Antibody variants against ribosomal protein bS20

The target was bS20, a protein of the bacterial small ribosomal subunit. Its site comprised two helical stretches joined by a short loop, together with the end of the last helix and the tail. All structures and binding effects here were computed, and none was measured.

Target sequence: MPNTSSAKKALKQSQTKASRNRRFSALYKETLKAFQKSLASGATDGLEILAKLYSRIDTLVKKNILHINNGSRKKSRFAKMLKAVSVKS

Starting antibody Fv: VH: QVQLVQSGAEVKKPGSSVKVSCKASGYNFNKPYISWVRQAPGQGLEYLGIINLPLDATNYNEKFKGRVTITADKSTSTAYMELSSLRSEDTAVYYCARGRYILDQGVILWYVWGQGTMVTVSS VL: DVVMTQSPLSLPVTLGQPASISCRSSQSLQDSYGNNQLYWFQQRPGQSPRRLIYKASNRASGVPDRFSGSGSGTDFTLKISRVEAEDVGVYYCMQNRKSPSTFGQGTKLEIK

A model of the two together, with the target as the first chain:
């Protein structure tokens, strides 16, 4: 329970950081949903959205919301999903 | 070469359902999109939805929300489109069309159309 | 949804003369690779549609070179340099940049 000026400041900063982290996670989830919809629908922007998805994952790793190994595993899985619906020219 | 062969014409009563099949033959490609489009008499083309066979994932035109279901059987290279709660406005020729995503070009090519299936909805 | 608007909707043409069909989209069809995800289909009377043009300007296999596509972004054109009797039919543009795929209203080409 905060009972000093320093403790109240630390609590406010922690709450601000948590709010920002939830925003970054929501952006990732939104981008993931767009990627899945693109692949399901046959829209041609799948590779473009994958690049955005990589950027979202990198941000989560940089902000310590996601472990780097989890980030790499997610990127690999999403690249495989795109490859599974495609052929080389 | 590649052919898409659809099931035969159907006459249906309002309120019933119809299930149209679309079979790919003539080659072994395994990464296809199969989409469904319809055309009412004297009218233009209208997109219904698509199935992504490798991911077994679908996407539908919101206009048909809840009434259209697209499925596939990979072992027979056959896609199905079921339209429920039929109305007279659903009288149309229903087409399937095949596309594939070309990864290094970021493009889907709509190569082949089926011959069409006439569905007539009348009392 | 991306709205596709064709003009004209009816196109009477004299044999041997050029024809031009316009297609406009409510959003840009250009992807991050510079490809315009715009397709042209031909539907002859009593037949299924067939592909004429993909990526705005590329002729599909087996399509005569009198057919050409051009344009980018939101404005696209299909041209037939010398209309022949077998060109009678309805021409549709379609976008596949954004889900769901959407078609123009169609342009009925007739010989006058």
């Amino acid at each position: 329970m905060p009972n000093t000026s320093s403790a109240k400041k630390a609590l406010k900063q922690s709450q601000t950081k948590a709010s920002r982290n939830r925003r970054f996670s929501a952006l990732y989830k939104e981008t993931l949903k767009a990627f899945q919809k693109s692949l399901a629908s046959g829209a041609t922007d799948g590779l473009e959205i994958l690049a955005k998805l990589y950027s979202r994952i990198d941000t989560l790793v940089k902000k310590n919301i996601l472990h780097i190994n989890n980030g790499s595993r997610k990127k690999s899985r999403f690249a495989k999903m795109l490859k599974a619906v495609s052929v080389k020219s | 070469q590649v052919q898409l062969v659809q099931s035969g014409a159907e006459v249906k009563k309002p309120g019933s359902s119809v299930k149209v099949s679309c079979k790919a033959s003539g080659y072994n490609f395994n990464k296809p999109y199969i989409s469904w489009v319809r055309q009412a008499p004297g009218q233009g083309l209208e997109y219904l939805g698509i199935i992504n066979l490798p991911l077994d994932a679908t996407n539908y035109n919101e206009k048909f929300k809840g009434r259209v279901t697209i499925t596939a059987d990979k072992s027979t290279s056959t896609a199905y489109m079921e339209l429920s709660s039929l109305r007279s406005e659903d009288t149309a020729v229903y087409y399937c069309a095949r596309g594939r995503y070309i990864l290094d070009q970021g493009v889907i090519l709509w190569y082949v159309w089926g011959q069409g299936t006439m569905v007539t909805v009348s009392s | 949804d991306v709205v596709m608007t064709q003009s004209p909707l009816s196109l009477p043409v004299t044999l041997g003369q050029p024809a031009s069909i316009s297609c406009r989209s409510s959003q840009s069809l250009q992807d991050s690779y510079g490809n315009n995800q715009l397709y042209w289909f031909q539907q002859r009377p009593g037949q299924s549609p067939r592909r004429l043009i993909y990526k705005a300007s590329n002729r599909a296999s087996g399509v005569p070179d009198r057919f050409s596509g051009s344009g980018s972004g939101t404005d696209f054109t299909l041209k037939i340099s010398r209309v022949e009797a077998e060109d009678v039919g309805v021409y549709y543009c379609m976008q596949n940049r954004k889900s769901p795929s959407t078609f123009g209203q169609g342009t009925k080409l007739e010989i006058k």

HC and LC mark the antibody's heavy and light chains, and numbering is sequential along each chain. At the start, HC CDR2 lay against target Leu39 to Ser41, HC CDR3 ran along target Leu82 to Ser89, and the LC faced target Thr44, Asp45 and Glu48.

The first mutant, HC Asp104Glu, lengthened a CDR3 side chain that hydrogen bonded to target Ser89. Following this edit, the target was predicted to be bound about as well as by the start, which remained the running best. The glutamate only grazed target Val87 and Ser89, and LC Arg97 lost its salt bridge to target Asp45, suggesting that neither lost bond was essential.

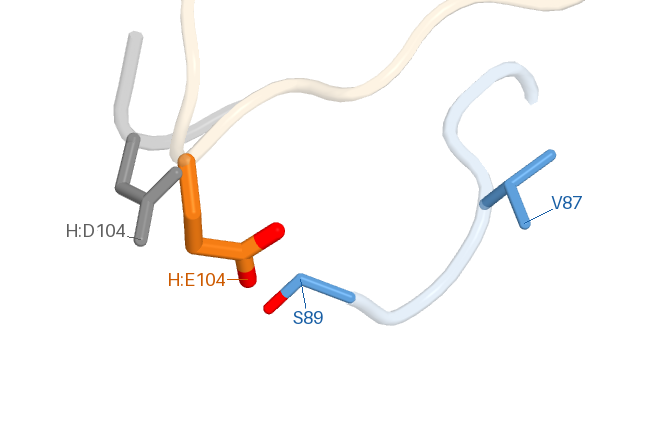
HC Asp104Glu is shown with the old side chain gray, the new one orange, and target Val87 and Ser89 blue. These views use one predicted model apiece and draw its polar contacts as dashes; only those that persist from model to model count as bonds in the text.

HC Asn52Phe/Thr58Leu changed CDR2, where the asparagine bonded to the target Leu39 backbone and touched Ala40 and Val85, while the threonine brushed Ala40. This mutant's predicted affinity sank below that of the running best. It had no reliable modelled pose, but a phenyl ring cannot supply that hydrogen bond. Either edit could have contributed.

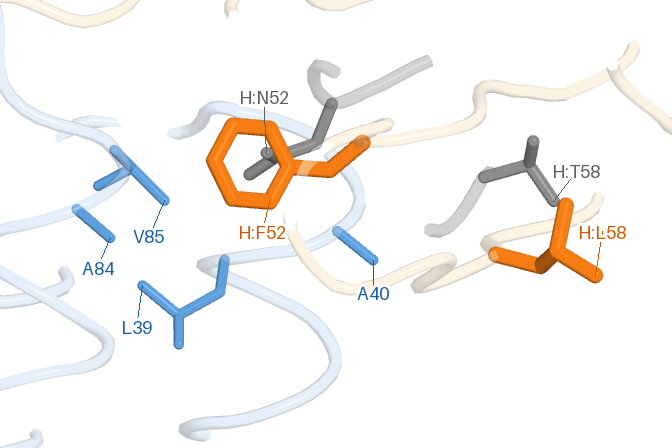
HC Asn52Phe/Thr58Leu is shown with target Leu39, Ala40, Ala84 and Val85.

LC Ser32Asp/Arg97Met replaced a CDR1 serine resting on target Glu48 and a CDR3 arginine salt-bridged to target Asp45 and Glu48. The pair made predicted binding weaker. No dependable pose emerged, though adding an acid and removing a positive charge beside an acidic patch plausibly caused repulsion.

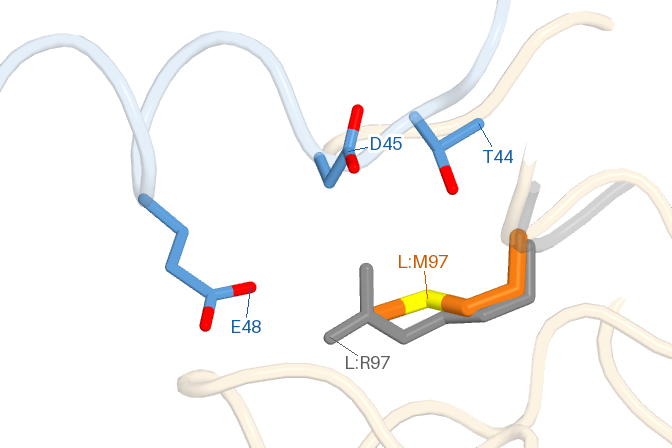
LC Arg97Met is shown with target Thr44, Asp45 and Glu48.

HC Tyr101Phe removed the hydroxyl from a CDR3 residue that lay against target Thr44, Leu82 and Ser86 and paired backbone to backbone with Val87. The modelled grip was about as tight as before. Phenylalanine kept the backbone bond and covered target Leu82, Val85 and Ser86, so the hydroxyl seemed dispensable.

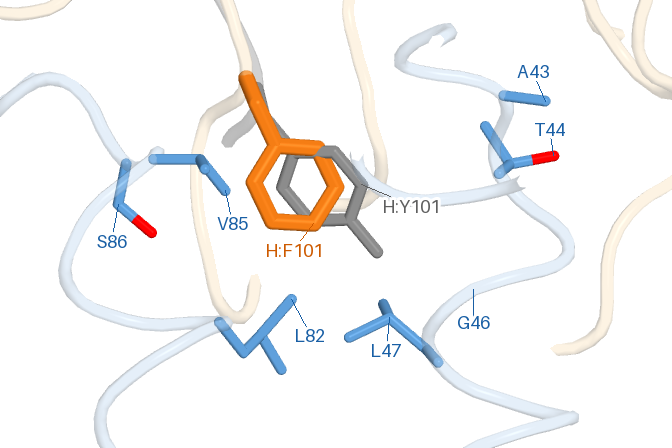
HC Tyr101Phe is shown with target residues including Thr44, Leu82, Val85 and Ser86.

HC Tyr101Trp/Asp104Asn enlarged that ring over target Leu82 and neutralized the partner of target Ser89. Following these edits, the target was expected to be bound about as well as by the running best. Tryptophan touched the same residues as phenylalanine, while asparagine merely skimmed target Leu47. There was apparently room for a larger ring, but no evident reward.

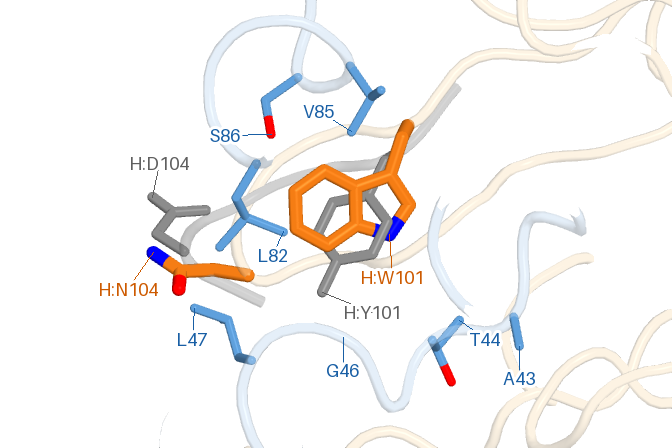
HC Tyr101Trp/Asp104Asn is shown with target residues including Leu47, Leu82, Val85 and Ser86.

HC Asp104Glu/LC Arg97Tyr, still on the starting design, changed the partner of target Ser89 and the arginine bridging target Asp45 and Glu48. Predicted affinity rose far above that of the running best, and both edits were carried forward. Tyrosine lay against both acids and hydrogen bonded to Glu48, while the new glutamate only brushed the tail. Elsewhere, LC Gln37 gained a hydrogen bond to target Thr44, and HC Arg100 reached target Val87. Since HC Asp104Glu alone had changed little, the tyrosine probably drove the gain, perhaps by combining a broad packing surface with a hydrogen bond donor.

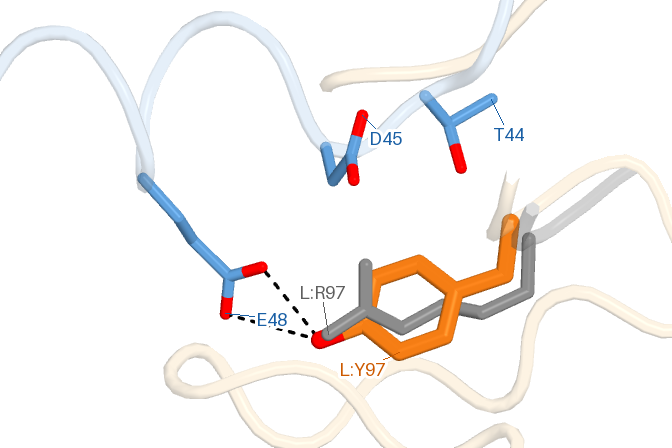
LC Arg97Tyr is shown with target Thr44, Asp45 and Glu48.

HC Pro54Leu/Ile108Arg replaced a CDR2 proline touching target Ala84 and Val85 and a CDR3 isoleucine touching target Gly42 and Thr44. Together they made computed binding weaker. Leucine kept only the Val85 contact, and arginine found no lasting partner. Lost nonpolar packing at either position may explain this, although HC Val107 and Leu109 took up the isoleucine's contacts.

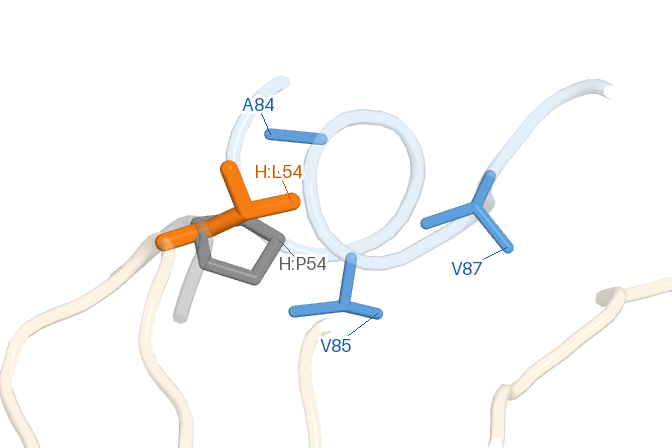
HC Pro54Leu is shown with target Ala84, Val85 and Val87.

HC Ile50Phe/Asn52Thr altered the CDR2 isoleucine against target Ser41 and the asparagine bonded to target Leu39. The predicted grip was far looser than before. The complex could not be modelled with confidence. The ring may have crowded the site, or threonine may have fallen short of the target backbone.

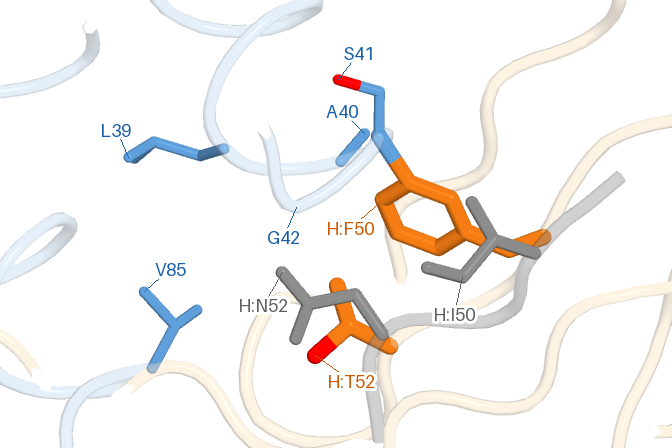
HC Ile50Phe/Asn52Thr is shown with target Leu39 to Gly42 and Val85.

HC Asn52Met/LC Ser32His replaced that same partner of target Leu39 and a serine that by now hydrogen bonded to target Glu48. Following these edits, the target was predicted to be bound far worse than by the running best. There was no trustworthy pose to inspect. Both edits put larger side chains at compact polar contacts, so either could have disrupted the fit.

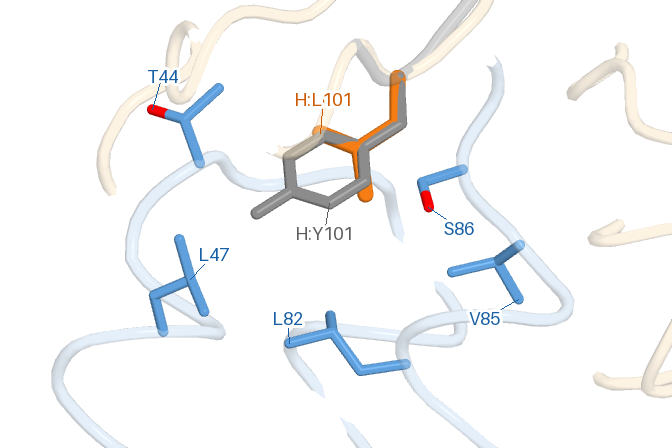
HC Tyr101Leu is shown with target Thr44, Leu47, Leu82, Val85 and Ser86.



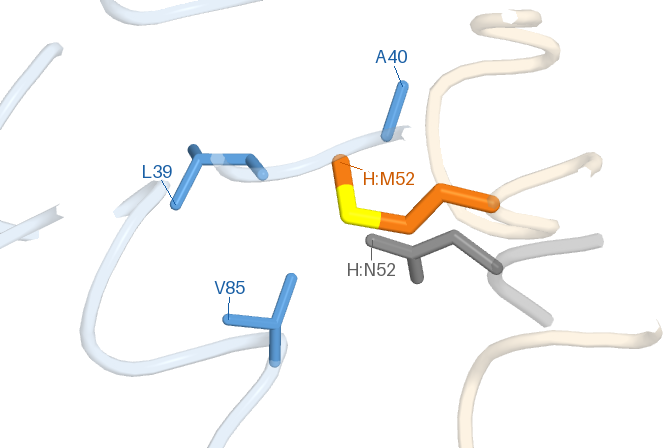
HC Asn52Met is shown with target Leu39, Ala40 and Val85.

HC Tyr101Leu/LC Asn36Ser, tried just before that mutant on the same running best, removed the ring covering target Leu82, Val85 and Ser86 and changed a CDR1 residue with no stable target contact. The target was predicted to be bound worse than by the running best. Leucine kept the backbone bond to target Val87 but lost Leu82, and the serine also made no lasting contact. Leucine's shorter reach was the likelier cause, though it was not tested alone.

HC Ile50Trp changed only the residue resting on target Ser41. It made predicted binding far weaker. No reliable pose was found, and as with phenylalanine here, the simplest reading was that an aromatic ring did not fit.

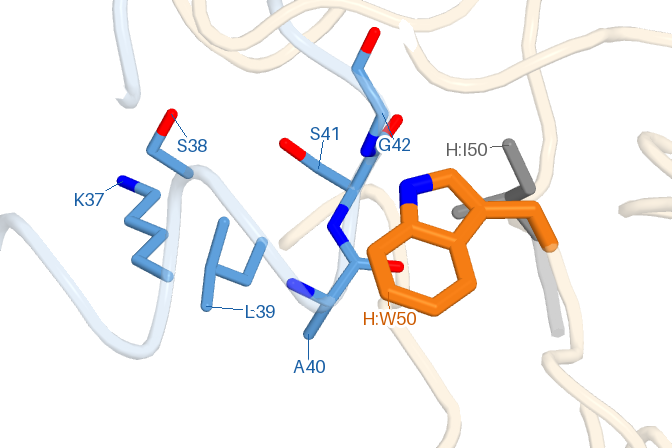
HC Ile50Trp is laid onto the earlier design's pose, with target Lys37 to Gly42.

HC Gly106Asn added a side chain where CDR3 only grazed target Thr44. The modelled grip was tighter than before, and this mutant became the running best. Asparagine hydrogen bonded to the Thr44 backbone, while HC Leu103 reached target Leu47 and LC Tyr97 reached target Thr44. The amide probably helped by engaging a backbone group that glycine could not.

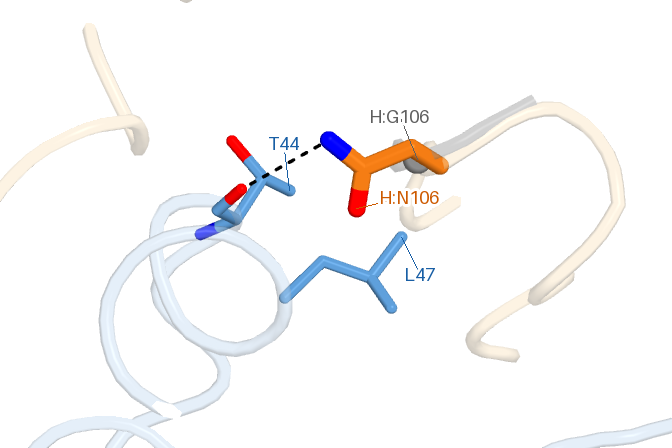
HC Gly106Asn is shown with target Thr44 and Leu47.

HC Tyr101Arg/LC Ser99Gly replaced the ring over target Leu82, Val85 and Ser86 and a CDR3 serine bonded to target Ser41. Following these edits, the target was expected to be bound about as well as by the running best. Arginine kept the ring's contacts and bonded to the target Ala43 backbone, while glycine gave up the Ser41 bond. Arginine's long side chain could apparently stand in for a ring.

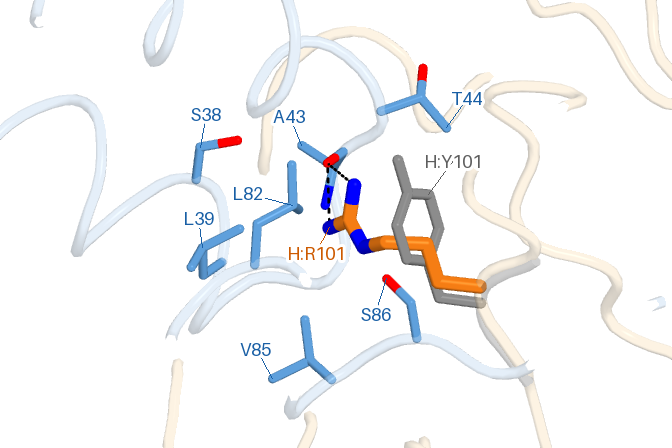
HC Tyr101Arg is shown with target residues including Ala43, Leu82, Val85 and Ser86.

HC Pro32Asn changed a CDR1 residue with no persistent target contact. Its predicted affinity stayed about level with the running best, and it was not kept. Asparagine also stayed off the target. HC Arg100 gained a bond to the target Lys88 backbone while LC Ser99 lost its bond to target Ser41, possibly an even trade.

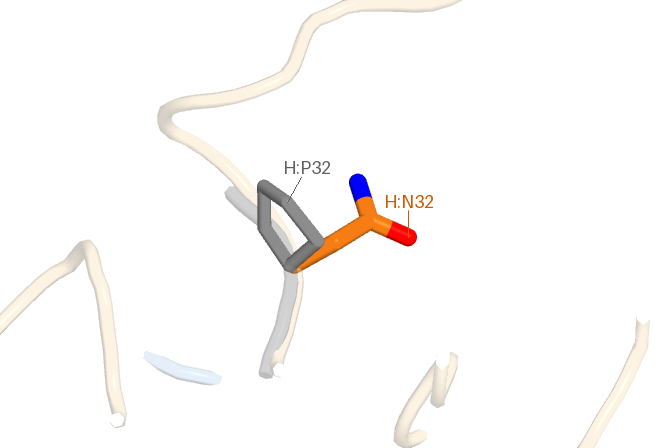
HC Pro32Asn is shown with no target residue near enough to draw.

LC Ser99Gly alone removed the hydroxyl bonded to target Ser41. It made computed binding little different, leaving the running best unchanged. Glycine just skimmed target Ser41 and Ala43, suggesting that the bond had little net value.

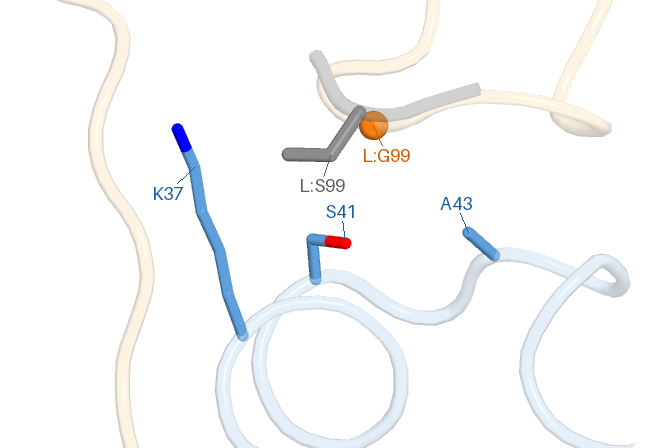
LC Ser99Gly is shown with target Lys37, Ser41 and Ala43.

HC Pro32Asn/LC Ser99Gly replaced both the noncontacting proline and the serine bonded to target Ser41. The predicted grip was tighter than before, and both edits were kept. Asparagine brushed target Val85, and glycine brushed target Ser41 and Ala43. HC Arg100 bonded to the target Lys88 backbone and LC Tyr33 reached target Glu48, while some HC packing was lost. Both gains had also appeared with HC Pro32Asn alone, so the contacts did not explain why the pair did better.

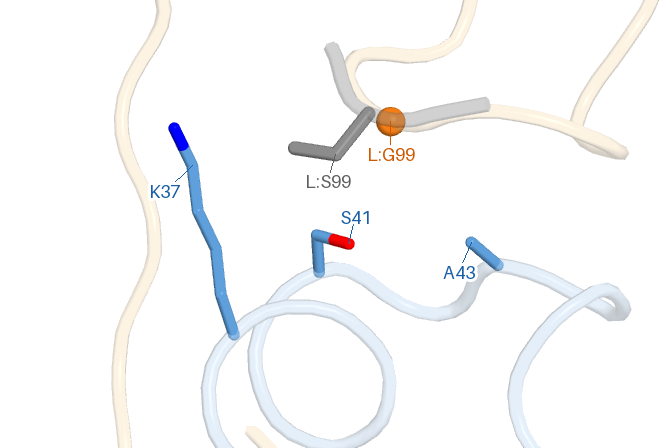
LC Ser99Gly in the double mutant is shown with target Lys37, Ser41 and Ala43.

The best design overall carried HC Pro32Asn/Asp104Glu/Gly106Asn and LC Arg97Tyr/Ser99Gly. Its interface was modelled confidently, and it was predicted to bind far better than the start.

Final sequence: VH: QVQLVQSGAEVKKPGSSVKVSCKASGYNFNKNYISWVRQAPGQGLEYLGIINLPLDATNYNEKFKGRVTITADKSTSTAYMELSSLRSEDTAVYYCARGRYILEQNVILWYVWGQGTMVTVSS VL: DVVMTQSPLSLPVTLGQPASISCRSSQSLQDSYGNNQLYWFQQRPGQSPRRLIYKASNRASGVPDRFSGSGSGTDFTLKISRVEAEDVGVYYCMQNYKGPSTFGQGTKLEIK

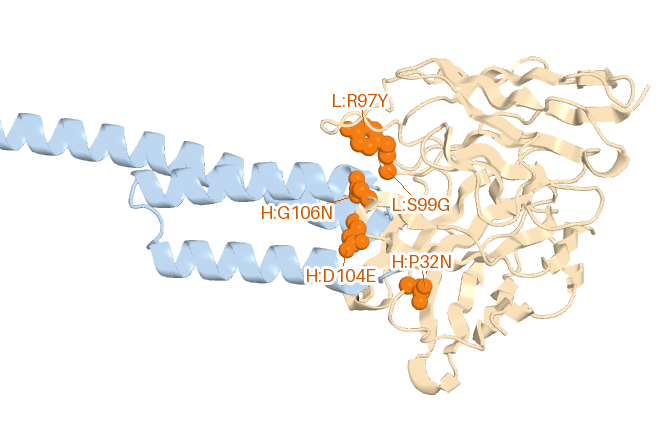
The final complex is shown with the target pale blue, the antibody pale orange and the changed side chains as orange spheres.

For this target, the predictions favored close packing and hydrogen bonds to its backbone. That meant tyrosine at LC 97 against target Asp45 and Glu48, asparagine at HC 106 for the target Thr44 backbone, and a compact isoleucine at HC 50 against target Ser41. Paired edits gave less certain support for keeping HC Asn52 on target Leu39, LC Ser32 on target Glu48, and nonpolar HC Pro54 and Ile108. HC 101 appeared to need enough reach to touch target Leu82, whether from a ring or from arginine. HC 104 was tolerant, and HC Asn32 and LC Gly99 helped only together. The predictions argued most clearly against aromatic bulk at HC 50, and more tentatively against replacing HC Asn52, shortening HC 101 or adding negative charge beside target Glu48.